Biochemist: Which surface does the binder cover on this target, a bacterial PTS sugar transporter subunit IIA? The binder is a 65-residue minibinder, and these are the sequences.

Target: MSLLDVLTEEVIAVPLSSCDKNGAIRELIALVRKSGKISNEDEVYDAVMMREDKSSTGLEKGIAVPHAKTAAVNKIAAAIGISRDGIDFGSLDGKPSKLIFLILAPPAQSGPHVAMLSEIARMTQHPGLCNELVEAKSAAKVLSILNGED

Starting binder: SEAERRKDEILEEAVEMLFKMVVKGVPERTLDRAFDRFDRAVEGGADEAKLRAVYEEFRSIYDSQ

In silico complex, binder last:
Amino acid sequence: MSLLDVLTEEVIAVPLSSCDKNGAIRELIALVRKSGKISNEDEVYDAVMMREDKSSTGLEKGIAVPHAKTAAVNKIAAAIGISRDGIDFGSLDGKPSKLIFLILAPPAQSGPHVAMLSEIARMTQHPGLCNELVEAKSAAKVLSILNGED
Amino acid sequence: SEAERRKDEILEEAVEMLFKMVVKGVPERTLDRAFDRFDRAVEGGADEAKLRAVYEEFRSIYDSQ
């Protein structure tokens, strides 16, 4: 199962309204909630923050991947947020994260969950793609880029 | 089942090692091979022993850098 299988324009924020990690995670959870995949936003937020507290998901190349498995999520879900100025996710390279992927799954869907995380981590090896995504002006453009319109 | 839970835990640990390898700056060719190995194990429905071997390989790469 690929990232594109679970993304629609309604779960893509261009740009994020939030300026910090906690706010960005809440904003993205709210987008996923609107798609009907979350039964309890606070429980999802707590699960994501518990995971993030163990080790930062701020990858290099301006990518961050906040993620969690929790019973409050009914189906594997993703959301994308773009931050023009970047958000501090505590990346070891010291750079702010401009491309934020939220990945959520029910406890019984570990395979699809980790496959999406691997797909996103692999994006760090394609800086041209990441730069295109950061510069996207709309959710539709983000989907177009991910669908391989390069 | 308990066996499925152990496989799920190993899968999560393996992807965390991939994240750590990316952050540490493991060479691109080594990362590409690790990603391919991981994707094939997940798609092929690898058993617990194979998943543990994948995790240990990633751990070894990370520790050697």
């Amino acid at each position: 199962m690929s990232l594109l299988d679970v993304l629609t324009e309604e779960v893509i924020a261009v740009p994020l309204s939030s300026c910090d990690k906690n706010g960005a995670i809440r904003e993205l959870i709210a987008l996923v909630r609107k798609s009907g995949k979350i039964s309890n936003e606070d429980e999802v937020y707590d699960a994501v923050m518990m995971r993030e507290d163990k080790s930062s998901t701020g990858l290099e190349k301006g990518i961050a991947v906040p993620h969690a498995k929790t019973a409050a999520v009914n189906k594997i879900a993703a959301a994308i947020g773009i931050s023009r100025d970047g958000i501090d996710f505590g990346s070891l390279d010291g750079k702010p994260s401009k491309l934020i992927f939220l990945i959520l799954a029910p406890p019984a869907q570990s395979g699809p969950h980790v496959a999406m995380l691997s797909e996103i981590a692999r994006m760090t090896q394609h800086p041209g793609l990441c730069n295109e995504l950061v510069e996207a002006k709309s959710a539709a453009k983000v989907l177009s880029i991910l669908n391989g319109e390069d | 089942s308990e066996a499925e839970r152990r496989k799920d835990e190993i899968l999560e640990e393996a992807v965390e090692m991939l994240f750590k390898m990316v952050v540490k700056g493991v060479p691109e060719r080594t990362l590409d091979r690790a990603f391919d190995r991981f994707d094939r194990a997940v798609e092929g429905g690898a058993d617990e022993a194979k998943l543990r071997a994948v995790y240990e390989e990633f751990r070894s790469i990370y520790d050697s850098q």

Structural biologist: It lays its first two helices across a target helix bearing V114, L117, S118 and A121, and over neighboring strands and loops. The patch is largely nonpolar, with the target's R51, K69 and R122 around it. All the structures and binding outcomes here are computed, and none is measured.

Biochemist: With the mutation E16→L, does the binder still hold onto the target as well?

Structural biologist: Yes, and plainly better in the prediction. In helix 1, E16 forms a salt bridge with target R51, whereas leucine only grazes R51 and H67. The binder's E12 takes over R51 and its D8 pairs with target K69, while its V22 and V23 lose some packing. The gain may come from this rearrangement. We keep L16.

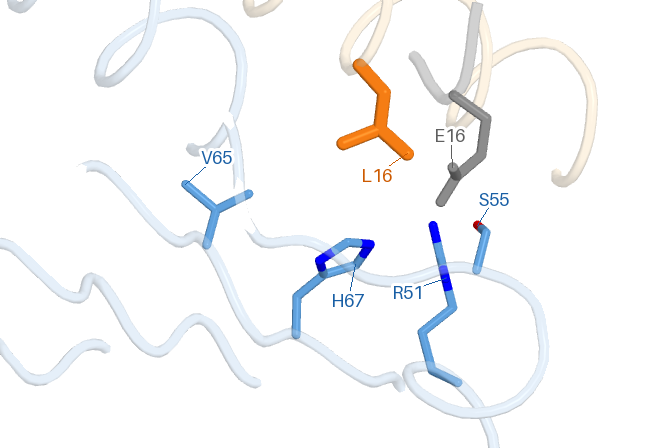
E16→L near target R51 and H67, with the old side chain gray, the new one orange and target residues blue. Throughout, dashed lines are the polar contacts of just the one model drawn; the description keeps to bonds found in a majority of the models.

Biochemist: Does E12→Y impair binding?

Structural biologist: No, it improves predicted binding. This helix 1 glutamate pairs with target R51 and hydrogen-bonds to H67. Tyrosine instead lies against the target's H67, K69, S110, H113, V114 and L117, and hydrogen-bonds to H113. A broad ring with a polar tip seems to suit this partly polar site. Y12 is carried forward.

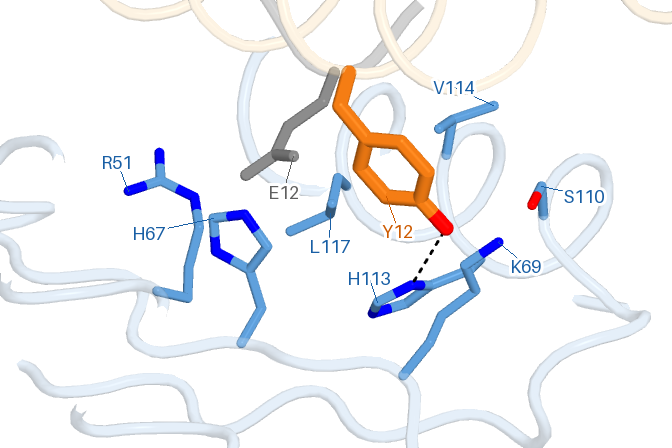
E12→Y among target R51, H67, H113 and V114.

Biochemist: Does V23→G + D39→E + D47→P enhance affinity over the best design so far?

Structural biologist: Yes, predicted affinity is enhanced. In helix 1, glycine gives up valine's packing against target E60. In helix 2, E39 retains aspartate's salt bridge to target R122 but drops its hydrogen bond to S118. Loop position 47 has no lasting target contact either way. The contacts don't explain the gain, and no mutation can be singled out. All three stay.

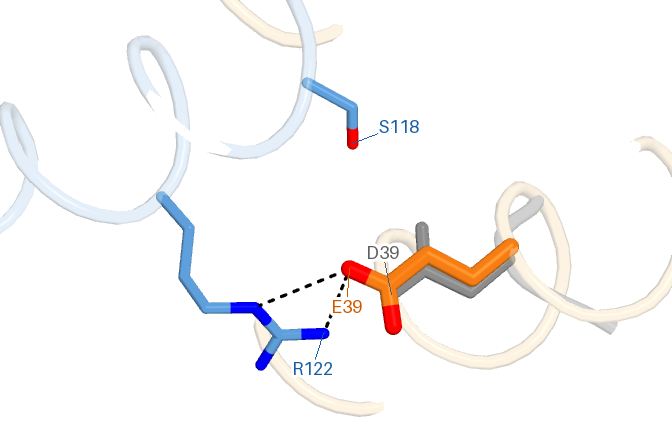
D39→E beside target S118 and R122.

Biochemist: Would D36→R be preferred for engaging the target?

Structural biologist: No, neither version is predicted to bind better. D36, in helix 2, forms a salt bridge with target R122, which arginine merely brushes. That bridge looks dispensable, perhaps because the binder's E39 also pairs with R122. D36 stays.

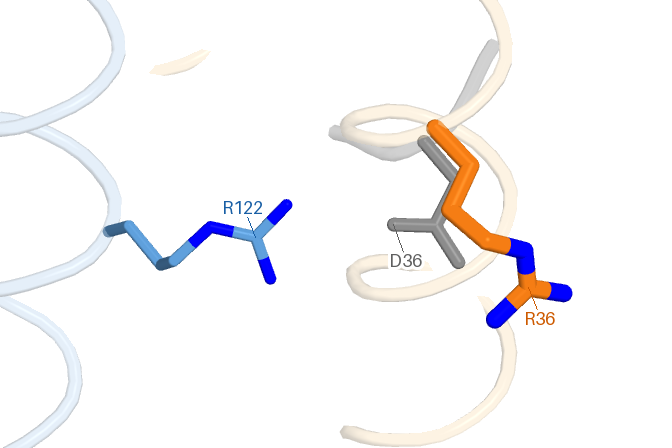
D36→R beside target R122.

Biochemist: How does L16→D + V22→E + V42→I bind compared with the best design so far?

Structural biologist: Far more weakly, by prediction. D16 trades leucine's contact with target H67 for a salt bridge to R51. In helix 1, V22 rests on target T124 and Q125; glutamate hydrogen-bonds to T124 and the E60 backbone but approaches E60's negative charge. In helix 2, I42 touches target V114 and A115 instead of G111 and V114. The binder's Y12 also loses some packing. Repulsion may contribute, though the mutations can't be separated. We keep none.

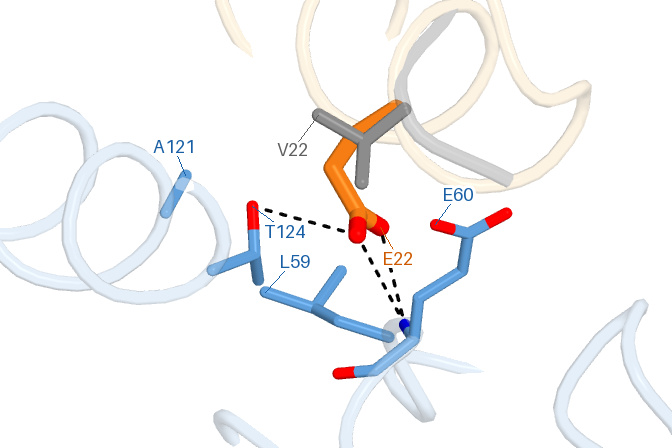
V22→E near target E60 and T124, with the old binder laid onto the new pose.

Biochemist: Does the D63→E variant hold on as well?

Structural biologist: Yes, about as well in the model. Both acids sit in helix 3 without steady target contact, so little change makes sense, although the binder's L16 slips off target H67. D63 remains.

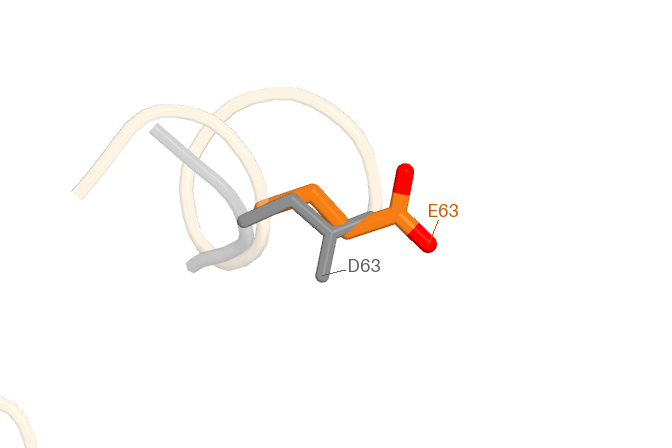
D63→E, with no target residue close enough to be drawn.

Biochemist: Does Y12→D + G23→V + E39→R impair binding?

Structural biologist: Yes, predicted binding is severely impaired. D12 pairs with target R51 and hydrogen-bonds to H67, but lacks tyrosine's broad packing. V23 regains contact with target E60, and R39 loses the salt bridge to target R122. Losing both ring and bridge is a plausible cause, with their shares unknown. The design is dropped.

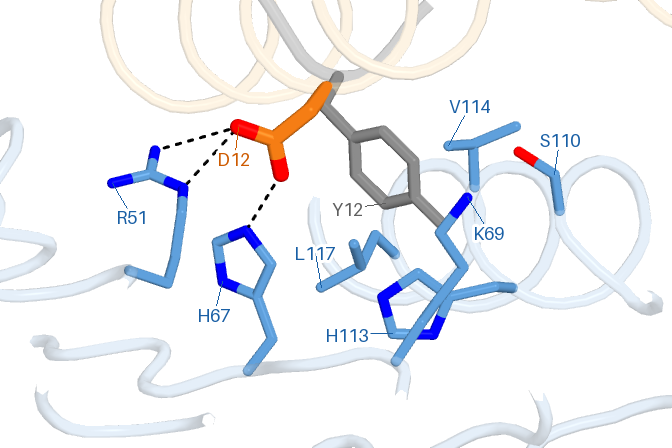
Y12→D among target R51, H67, H113 and V114.

Biochemist: Does F19→L enhance affinity?

Structural biologist: No, computed affinity falls sharply. From helix 1, F19 nestles among the target's L59, V65, L117, I120 and A121. Leucine reaches all but L117, and the binder's V22 shifts from target T124 to A121. This hydrophobic pocket apparently needs the larger, flat ring to fill it. F19 stays.

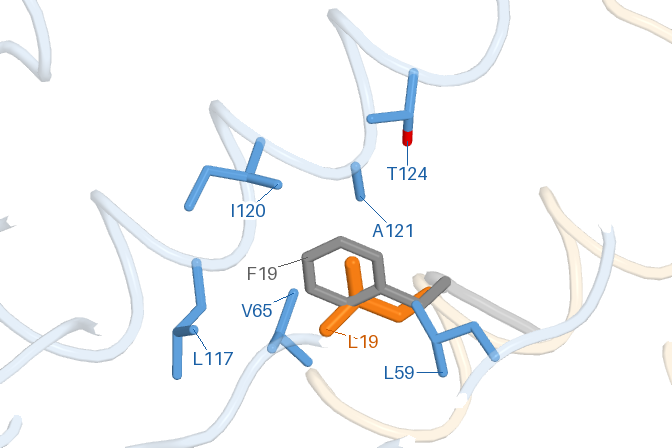
F19→L among target L59, V65, L117, I120 and A121.

Biochemist: Would Y12→H be preferred over the best design so far?

Structural biologist: No, the tyrosine version is predicted to bind better. Histidine touches and hydrogen-bonds to target R51 and H67, leaving the H113, V114 and L117 side of the site. A smaller, more polar ring seems unable to cover the same surface. We retain Y12.

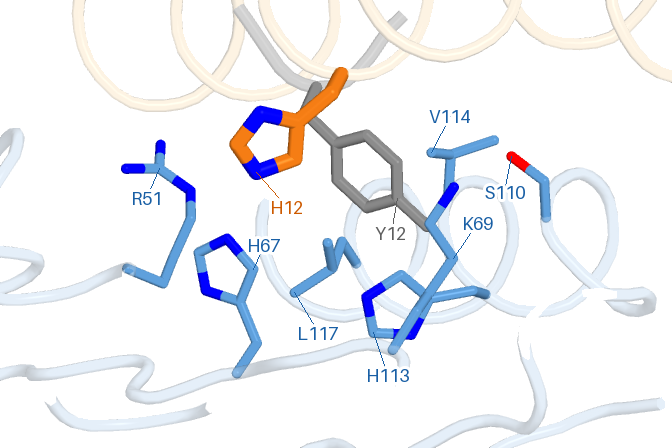
Y12→H near target R51, H67 and H113.

Biochemist: How does L16→F + V22→F + D36→R compare?

Structural biologist: It is modelled to bind much more weakly. F16 moves from target H67 to T57 and L59, F22 adds target K61 to valine's T124 and Q125, and R36 loses target R122. Since D36→R alone is neutral, suspicion falls on one or both new rings, which may be too bulky here. None is kept.

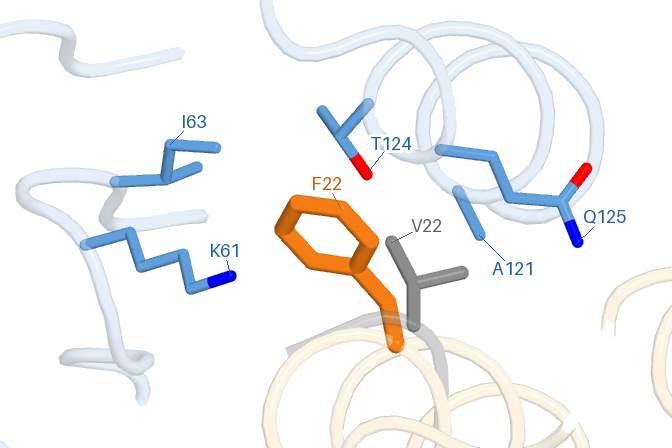
V22→F near target K61, T124 and Q125.

Biochemist: Does D8→G + Y12→A + L31→V hold on as well?

Structural biologist: No, it is predicted to hold far less well. The model can't place this binder reliably, so I can only say what is removed. D8, in helix 1, pairs with target K69 and hydrogen-bonds to S110; Y12 supplies its broad packing; and L31, in helix 2, leans on target Q125. Glycine can also destabilize a helix. We discard the design.

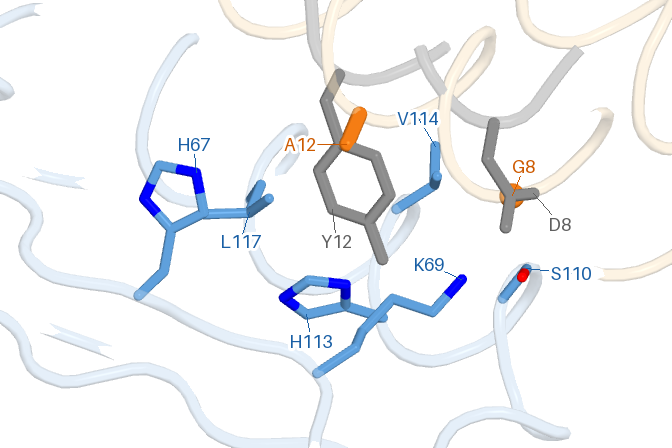
Y12→A and D8→G, with target H67, K69, S110 and H113.

Biochemist: Does G23→L + F35→I + F38→Q impair binding?

Structural biologist: Yes, greatly, in the prediction. L23 gains contact with target E60. In helix 2, F35 covers the target's A121, R122 and Q125, while isoleucine reaches S118 and R122. F38 lies on target V114 and S118, which glutamine hardly reaches. Helix 1 loses some packing too. The rings probably help seat the binder, but neither is tested alone. Nothing carries forward.

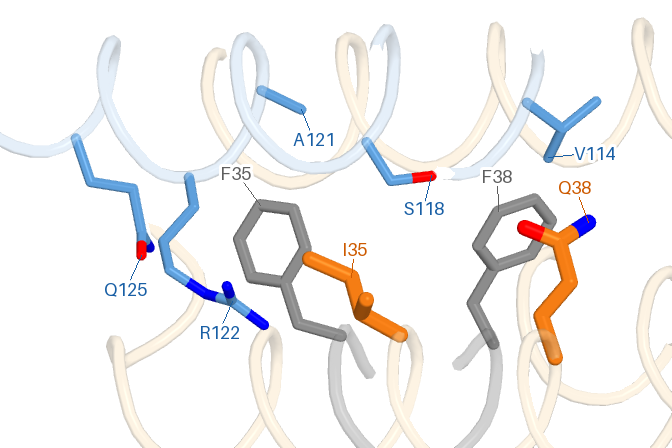
F35→I and F38→Q along target V114, S118, A121, R122 and Q125.

Biochemist: Does Y12→F show enhanced affinity?

Structural biologist: No, predicted affinity is diminished. Phenylalanine still touches target H67 and L117, but loses K69, S110, V114 and H113, hydrogen bond included. Only the hydroxyl differs, so I infer that it helps hold the ring across the site. Tyrosine stays.

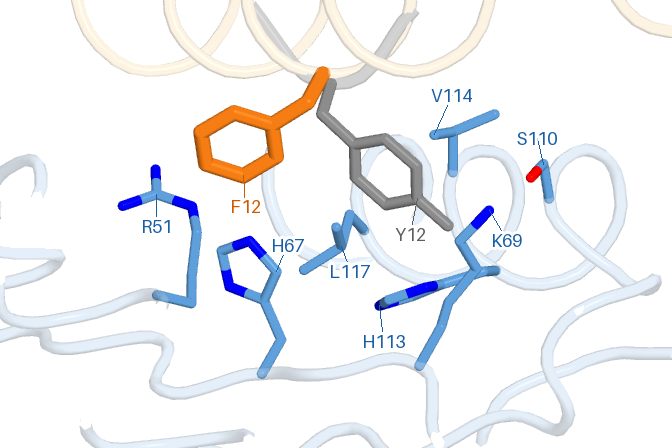
Y12→F among target H67, H113, V114 and L117.

Biochemist: Would D32→V be preferred?

Structural biologist: No, the two are predicted to bind about equally. D32, in helix 2, only skims target R122 and Q125, and valine makes no lasting contact. There seems little to lose at this edge. We leave D32 in place.

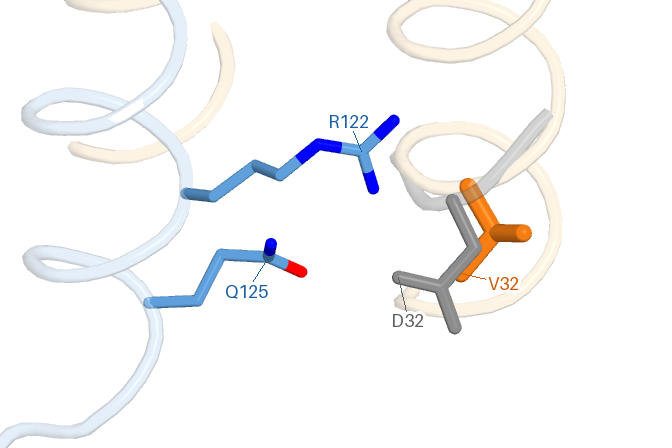
D32→V near target R122 and Q125.

Biochemist: How does L11→A + L18→A + E39→W bind by comparison?

Structural biologist: Far more weakly, the model predicts, and it finds no trustworthy pose. In helix 1, L11 normally rests on target V114, and L18 grazes S118 and A121. Alanines shorten both, and tryptophan cannot form E39's salt bridge to target R122. The binder's own packing might suffer as well, but the cause is unresolved. All three are dropped.

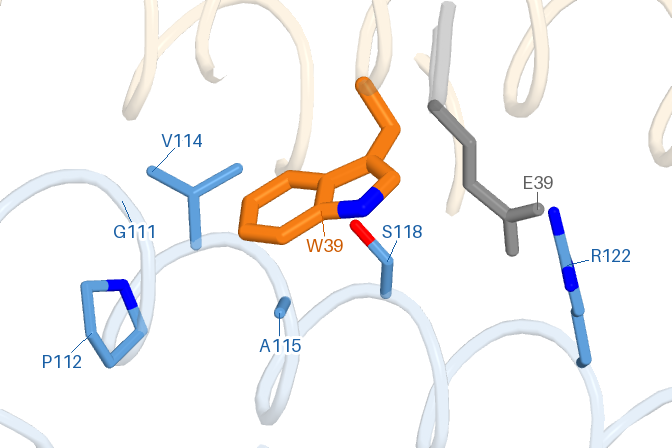
E39→W, with target V114, S118 and R122.

Biochemist: Does L18→M + V22→Q + D36→F hold on as well?

Structural biologist: No, its predicted hold is much weaker. M18 settles against target S118 and A121, and Q22 leaves target T124 to hydrogen-bond to the A121 backbone. F36 loses the bridge to target R122. Meanwhile the binder's L31, F35 and F38 each lose packing, so the new contacts may come at helix 2's expense. We keep none.

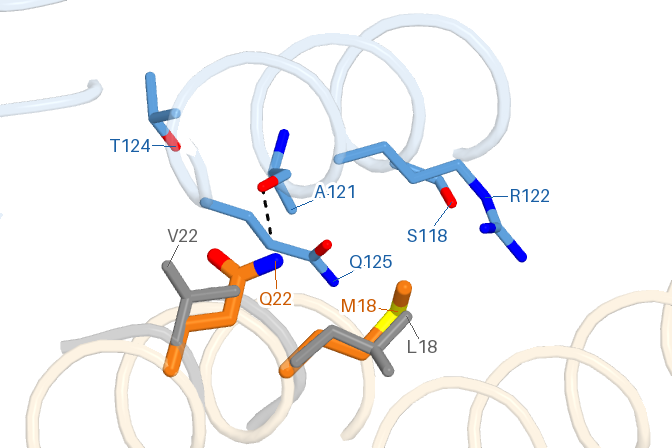
V22→Q and L18→M near target S118, A121, T124 and Q125.

Biochemist: Does K20→W + V22→Y + F35→M impair binding?

Structural biologist: Yes, predicted binding drops steeply. In helix 1, W20 touches target L92 as lysine does. Y22 leaves target T124 and covers A121, R122 and Q125, the surface F35 occupied, while M35 only brushes R122. The binder's L31 and D36 lose their contacts too. A ring from helix 1 may be a poor substitute for one from helix 2, though the mutations are entangled. The design is set aside.

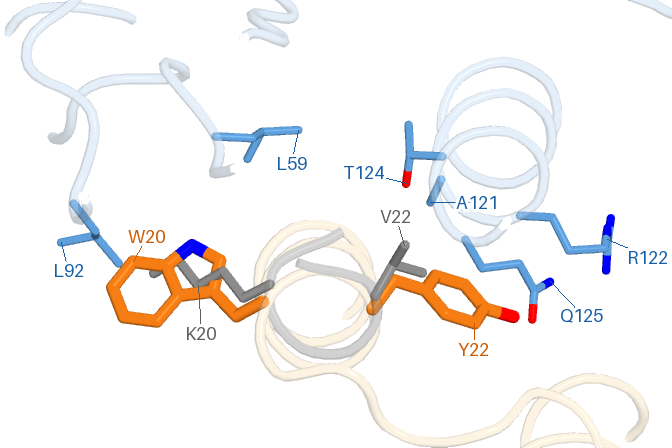
V22→Y and K20→W near target L92, A121, R122 and Q125.

Biochemist: Does V15→W + D36→E + E39→D enhance affinity?

Structural biologist: No, predicted affinity is greatly diminished, and the pose changes. V15, in helix 1, fits against target V114, L117 and S118. Tryptophan instead lies on the target's T57, L59, V65 and H67, hydrogen-bonding to the T57 backbone. Both acids leave target R122 for V114, with D39 also bonding to K69 and S110. Tryptophan may be too large for valine's place, but it isn't tested alone. We reject these mutations.

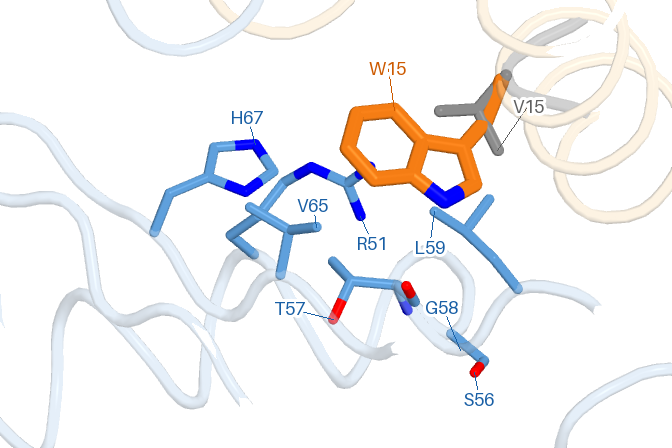
V15→W near target T57, L59, V65 and H67, with the old binder laid onto the new pose.

Biochemist: Which design is best overall?

Structural biologist: The one with E12→Y + E16→L + V23→G + D39→E + D47→P. It is predicted to bind far better than the start, with a confidently modelled interface.

Final binder: SEAERRKDEILYEAVLMLFKMVGKGVPERTLDRAFDRFERAVEGGAPEAKLRAVYEEFRSIYDSQ

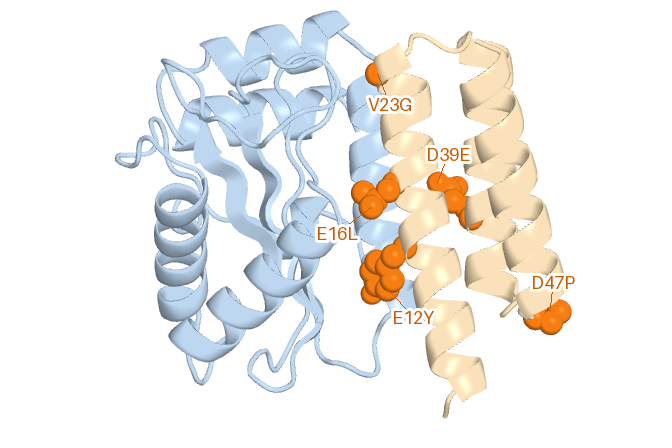
The whole final complex, target pale blue and binder pale orange, with side chains that differ from the start as orange spheres.

Biochemist: What does this target want from a binder?

Structural biologist: The predictions most clearly favor phenylalanine at binder position 19, filling the hydrophobic pocket, and tyrosine at 12, packing broadly and hydrogen-bonding to target H113. They also prefer leucine to glutamate at 16.

Less certainly, because these positions change only in combination, they favor valines at 15 and 22, leucine at 11 and phenylalanines at 35 and 38 along the target helix, with acids at 8 and 39 facing target K69 and R122. Binder positions 32, 36 and 63 tolerate the single mutations tried.

They argue against shrinking the ring at 19 or trading tyrosine's packing and hydroxyl for polar contacts with target R51. More tentatively, they disfavor bulk at 15 or 22 and an acid near target E60.